Engineer: The target is a muconolactone Delta-isomerase family protein from Actinomycetes.

Target sequence: MEFLVSISLDLNRVPEGQREALLAAEREAALRLGAEGVIVRMWRVRGEARTVGVWRAESDGDLDAALGRLPLRPWLEVTATALEEHYADPGR

Starting minibinder: MSEFERRAAEIVAEALRESPGVALSPEAVRRIRDIVSIYLDMGGIVREAKRLARELIRKAEEAQ

Structure prediction before any mutation:
């Protein structure tokens, strides 16, 4: 089951003393999720402090758990939309 | 060098020019550039990346 996930971060909400460590840990966690096939695709939105991606999880609960593995999760604004197959998808 | 690494280097260099009395080790500058690059790569915008760079430079100076 795939989800379209939009993530934005307001860095000002992250405690100043923790930003360096959390950003480094966030990158590492995101790369691991990609290696596990949980993050399938990821793009940054041009001109915005926001990313969109395709995440694979078996349920809403499993998606929430995967998002919770991101160290910055408490300060992320996340929206997720469950997806299903479309006849015009060239990858189906 | 990735686009984000190049951009981070430009941002950090500008922030260091804004702080003419600050002298940081090459290792400290590399760490700051790496963190700014990570922020940009994850979708950060330049205005906030500049703010982050100035913050990290200040903290690195205080730790010396």
């Amino acid at each position: 089951m795939e989800f379209l996930v939009s993530i934005s971060l307001d860095l000002n909400r992250v405690p100043e003393g923790q930003r360096e460590a959390l950003l480094a840990a966030e990158r590492e966690a995101a790369l691991r999720l990609g290696a596990e096939g949980v993050i399938v695709r990821m793009w940054r939105v041009r001109g915005e402090a926001r990313t969109v991606g395709v995440w694979r999880a078996e349920s809403d609960g499993d998606l929430d758990a995967a998002l919770g593995r991101l160290p910055l999760r408490p300060w992320l604004e996340v929206t997720a939309t469950a997806l299903e197959e479309h006849y015009a998808d060239p990858g189906r | 060098m990735s686009e984000f690494e190049r951009r981070a280097a430009e941002i950090v260099a500008e922030a260091l020019r804004e702080s003419p009395g600050v002298a940081l080790s090459p290792e400290a500058v590399r760490r700051i550039r790496d963190i700014v690059s990570i922020y940009l790569d994850m979708g950060g915008i330049v205005r906030e990346a500049k703010r982050l760079a100035r913050e990290l430079i200040r903290k690195a100076e205080e730790a010396q």

Analyst: Every structure and binding outcome discussed here is a computational prediction, not a measurement.

Engineer: What does R31S/Y39F, in the binder's second helix, do?

Analyst: The modelled interaction gets weaker. In the parent sequence, Y39 rests against target L11 and R31 just grazes target E20. The variant has no reliable docked position, so its contacts are unknown. The loss of either the tyrosine hydroxyl or the positive charge could be responsible.

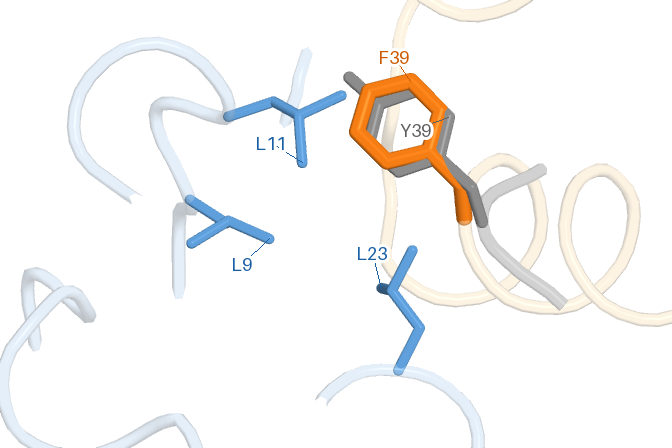
Y39F is shown with the old side chain in gray, the new one in orange, and target L9, L11 and L23 in blue. These views use one predicted model apiece and draw its polar contacts as dashes; the text counts only contacts that most of the models share.

Engineer: How about Y39F/L40D/R51Y?

Analyst: It is less likely to bind, by the model, and cannot be placed with confidence. Besides altering Y39, it puts a charge at binder position 40, near target R44, and replaces the helix 3 arginine that hydrogen-bonds to target N12. Y39F is common to both trials, but neither isolates it.

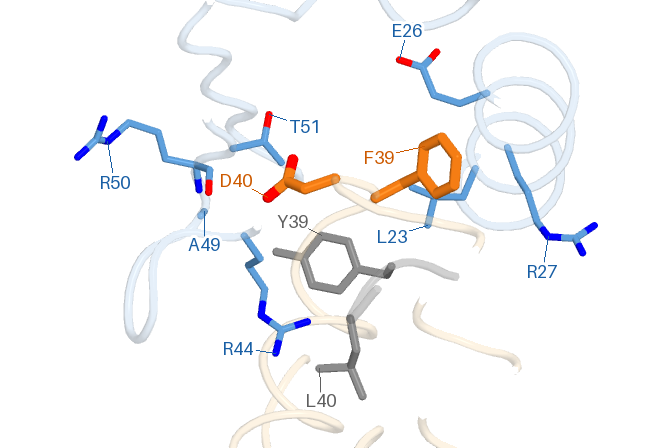
Y39F/L40D is shown with target L23, E26, R27 and R44.

Engineer: And E55T alone, in helix 3?

Analyst: That edit is predicted to be harmful. Binder E55 forms a salt bridge with target R19 while lying against the like-charged target E16. Threonine is short, neutral and less suited to a helix, any of which might matter, but no dependable complex emerges to settle it.

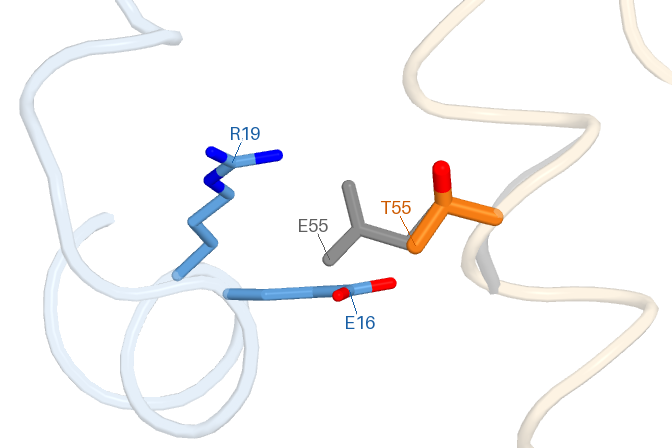
E55T is overlaid on the parent's pose beside target E16 and R19.

Engineer: What happens with L40E/L56V?

Analyst: The pair is expected to reduce affinity. Binder L40 only brushes target R44, as L56 does target E20, so the old contacts explain little, and the variant's placement is uncertain. These leucines may instead support the binder's own fold.

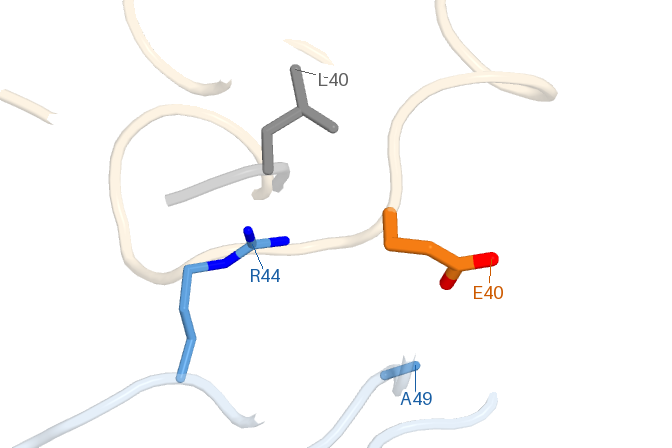
L40E is superimposed on the parent's pose near target R44 and A49.

Engineer: What about G43T/I45L/R51E?

Analyst: This weakens the modelled interaction and leaves no trustworthy pose. In the parent's loop, G43 skims target R44 and E48 through T51, while I45 leans on target E48. Threonine could strain that loop, and R51E reverses the charge of the side chain bonded to target N12. The effects cannot be separated.

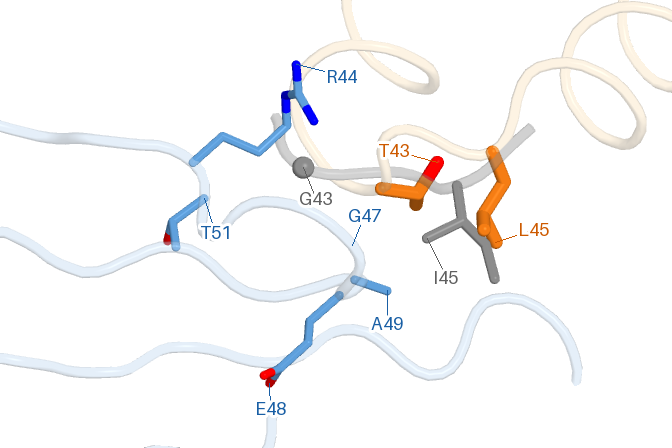
G43T/I45L is shown with target R44, G47, E48, A49 and T51.

Engineer: How does F4L/G43N/E55I fare?

Analyst: Predicted binding is about the same, and the parent sequence stays. Binder position 4, in helix 1, loses its contact with target R44, and I55 touches target E16 but cannot bridge to R19. Meanwhile N43 meets target A49, and binder D41 gains a backbone hydrogen bond with target R44. Gains may offset losses, and the bridge from position 55 looks dispensable in this setting.

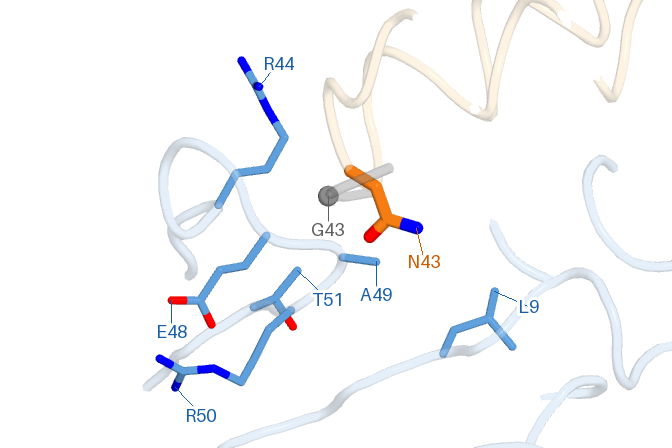
G43N is shown among target L9, R44 and E48 through T51.

Engineer: What does I45D do in the loop?

Analyst: It is predicted to be helpful, and the variant becomes the parent sequence. Isoleucine lies against target E48, whereas aspartate only grazes target A49. Elsewhere, binder Y39 and M42 both gain contact with target L9. The benefit may therefore be indirect, with the altered loop letting helix 2 settle against a hydrophobic patch.

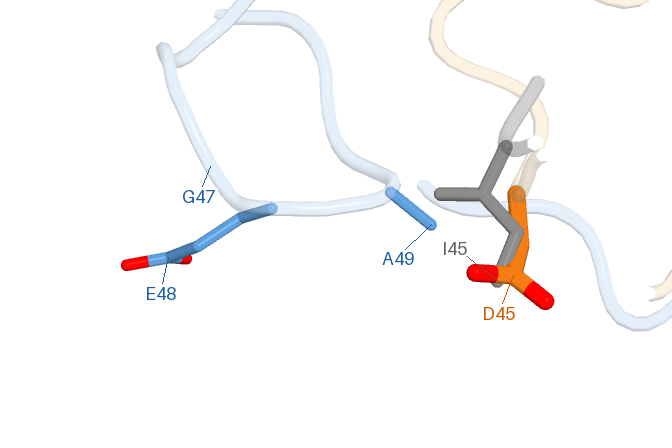
I45D is shown beside target G47, E48 and A49.

Engineer: And E10R/V29I/R51S on that parent?

Analyst: The set is predicted to be harmless, but brings no gain and is not kept. Binder positions 10 and 29 make no lasting target contact before or after. R51 is only marginally in touch with target N12 in this parent, so serine probably has little to lose.

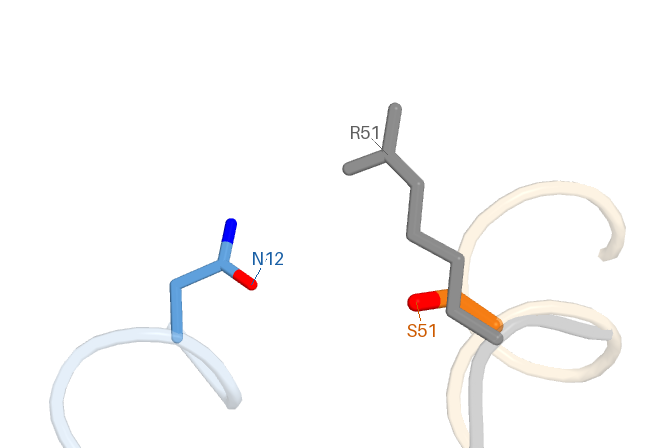
R51S is shown near target N12.

Engineer: What comes of F4W/I35R?

Analyst: The design is far less likely to bind, by the model, with no reliable pose. Binder I35 normally sits against target E20 and L23, and a long, charged arginine plausibly suits that leucine poorly. Tryptophan might also be too bulky where F4 meets target R44.

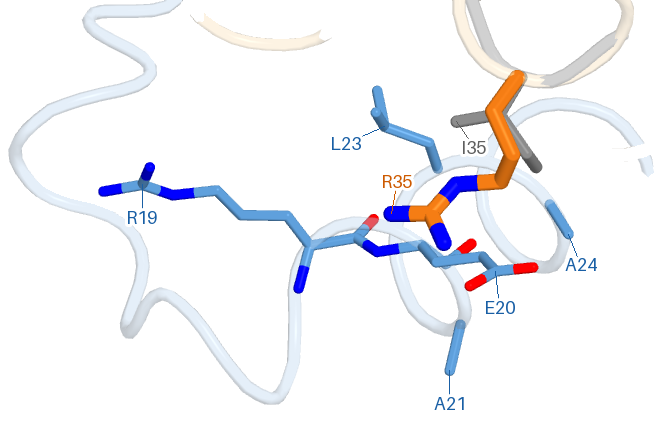
I35R is laid onto the parent's pose with target R19, E20, A21, L23 and A24.

Engineer: How about F4I/E48Q?

Analyst: The modelled interaction gets much stronger, and both edits enter the parent sequence. I4 keeps the contact with target R44. In helix 3, binder E48 hardly reaches target L11 and N12, but Q48 nestles against target D10 and L11, hydrogen-bonding to D10 and the L11 backbone. Glutamine can donate hydrogen bonds and escapes the repulsion that glutamate would feel near aspartate. That makes it the likelier cause, though F4I may contribute.

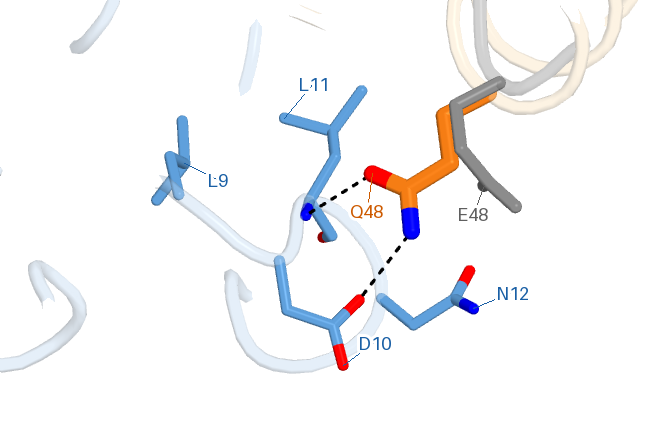
E48Q is shown with target L9, D10, L11 and N12.

Engineer: What is the effect of I35Y/L52I?

Analyst: It is expected to reduce affinity sharply. Binder I35 and L52 converge on target L23 from different helices, with L52 also covering target L11 and R19. A large ring and a differently branched side chain may spoil that fit, although the variant's pose is too uncertain to show how.

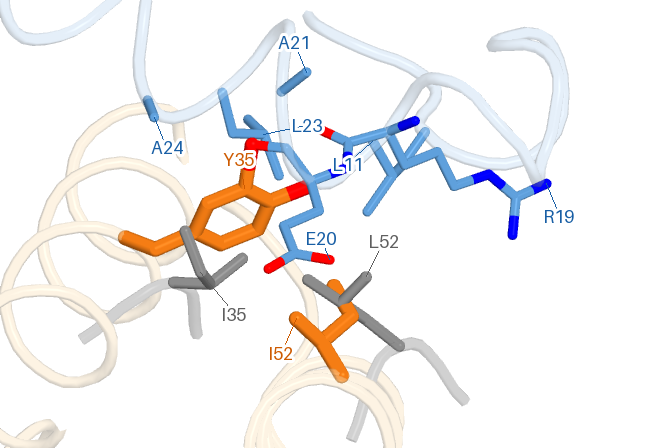
I35Y/L52I is shown with target L11, R19, E20 and L23.

Engineer: And shortening helix 3 side chains with E55D/L56V?

Analyst: That is predicted to be harmful. D55 retains the salt bridge with target R19, and V56 still meets target E20, so the local contacts do not explain it. Binder I35 does lose target L23, perhaps because valine, a poorer helix former, shifts how the helices sit.

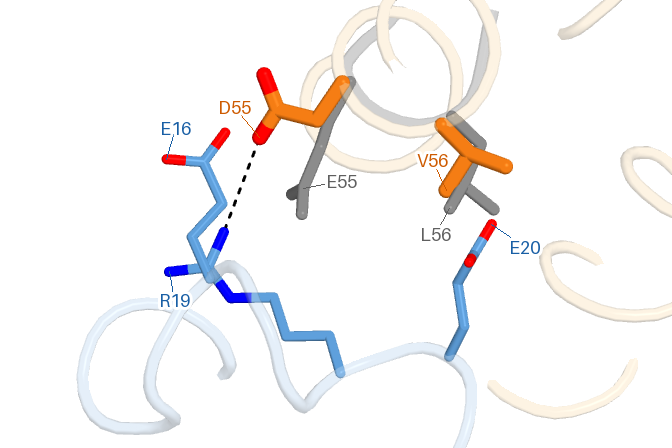
E55D/L56V is shown beside target E16, R19 and E20.

Engineer: What does I35L/Q48E do?

Analyst: The modelled interaction becomes much weaker. Binder E48 hydrogen-bonds to target N12, giving up glutamine's bonds to target D10 and L11. L35 keeps target E20 but loses L23. This fits the case for glutamine at position 48, although either edit could account for the drop.

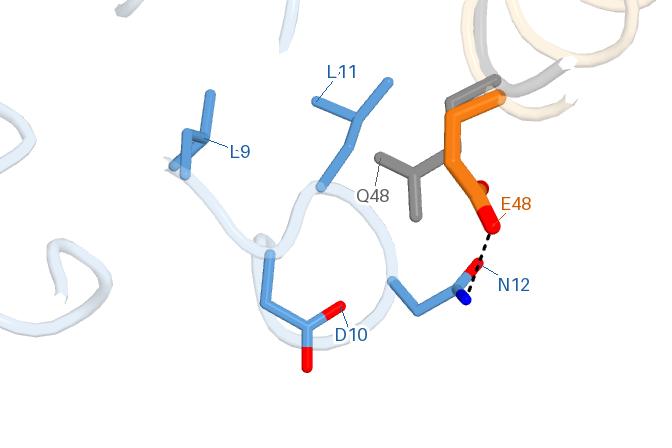
Q48E is shown next to target L9, D10, L11 and N12.

Engineer: How does I38L/M42E, in helix 2, turn out?

Analyst: It is predicted to be very harmful. Binder M42 lies against target E26 and L72, whereas glutamate loses L72 and brings a negative charge close to E26. L38 still reaches target L23 and R27 and adds A24, but binder D34 loses its salt bridge to R27. Repulsion is a plausible cause, and the new shape at 38 may add to it.

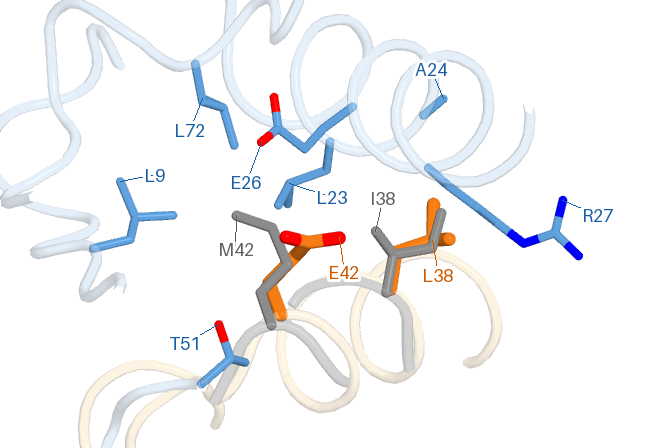
I38L/M42E is shown with target L23, A24, E26, R27 and L72.

Engineer: What about D34E/E55D/K59R, which preserves every charge?

Analyst: It is expected to enhance affinity, and the variant becomes the parent sequence. E34 keeps the salt bridge to target R27, D55 keeps the one to target R19, and R59, like the lysine, only skirts target E16 and G17. The contacts offer no clear explanation, though the new side-chain lengths might improve the geometry of existing bridges.

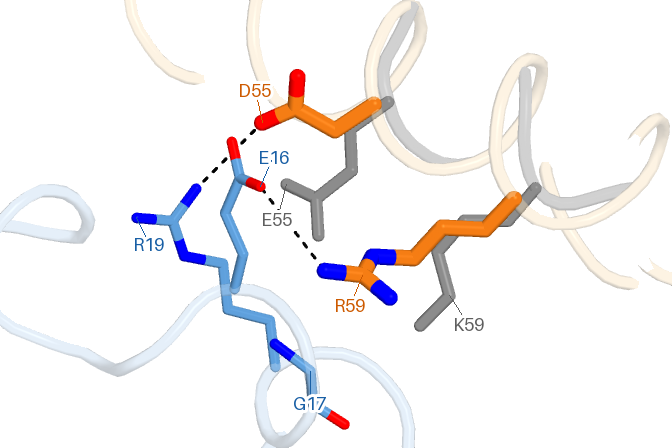
E55D/K59R is shown near target E16, G17 and R19.

Engineer: And R30A/S37A/D55E?

Analyst: Expected affinity is essentially unchanged, so the parent sequence stands. Binder positions 30 and 37 have no persistent target contact either way. E55 bridges to target R19 just as aspartate does, and binder D41 gains a salt bridge with target R44 without a net benefit. Either acid seems acceptable at 55.

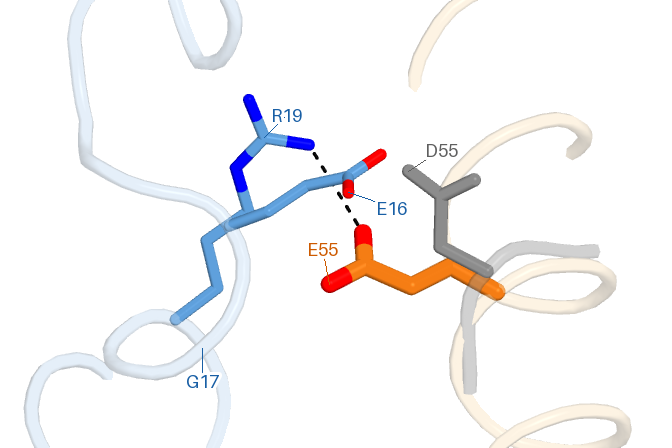
D55E is shown with target E16, G17 and R19.

Engineer: What does I38V do by itself?

Analyst: It makes the design far less likely to bind, by the model. Valine still touches target L23 and R27, as isoleucine does, so no lost partner explains the drop. Being a carbon smaller, it may fill the space less completely.

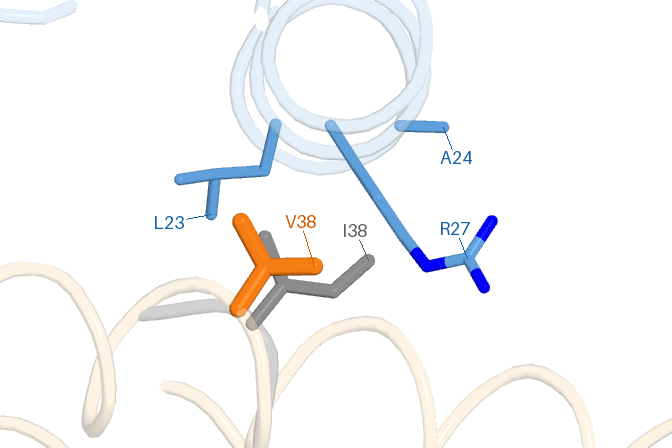
I38V is shown against target L23, A24 and R27.

Engineer: Which design comes out best overall?

Analyst: The one carrying F4I/D34E/I45D/E48Q/E55D/K59R. Its modelled interaction is much stronger than the starting design's, and its interface is predicted with confidence.

Final sequence: MSEIERRAAEIVAEALRESPGVALSPEAVRRIREIVSIYLDMGGDVRQAKRLARDLIRRAEEAQ

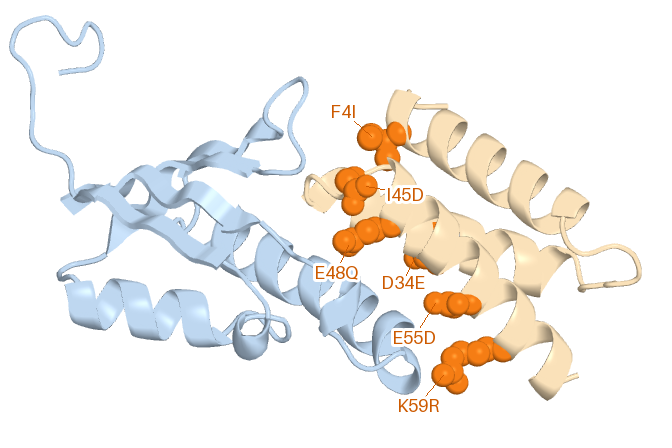
The whole final complex is shown with the target in pale blue, the binder in pale orange, and side chains that differ from the start as orange spheres.

Engineer: So what does this target want from a binder?

Analyst: The predictions favor a closely fitted hydrophobic center. Binder I35, I38, Y39 and L52 gather around target L23, with Y39 and L52 also covering target L11, while M42 reaches target L72. Isoleucine at 38 has the most direct support, since valine alone is predicted to be very harmful.

Around that center, they favor a neutral hydrogen-bonding glutamine at binder position 48, facing target D10 and the L11 backbone, and aspartate over isoleucine at loop position 45. Complementary charges line the rim: binder acids at 34 and 55 pair with target R27 and R19, and binder R31 and R58 pair with target E20 and E16. Binder I4 rests on target R44, R51 hydrogen-bonds to target N12, and G43 pairs backbone to backbone with target R50.

The predictions argue against shrinking binder position 38 or placing threonine at 55. With less certainty, because the edits come in combinations, they also disfavor acids at 40, 42 and 48, valine at 56, and replacing I35, Y39 or L52, even with a close chemical relative.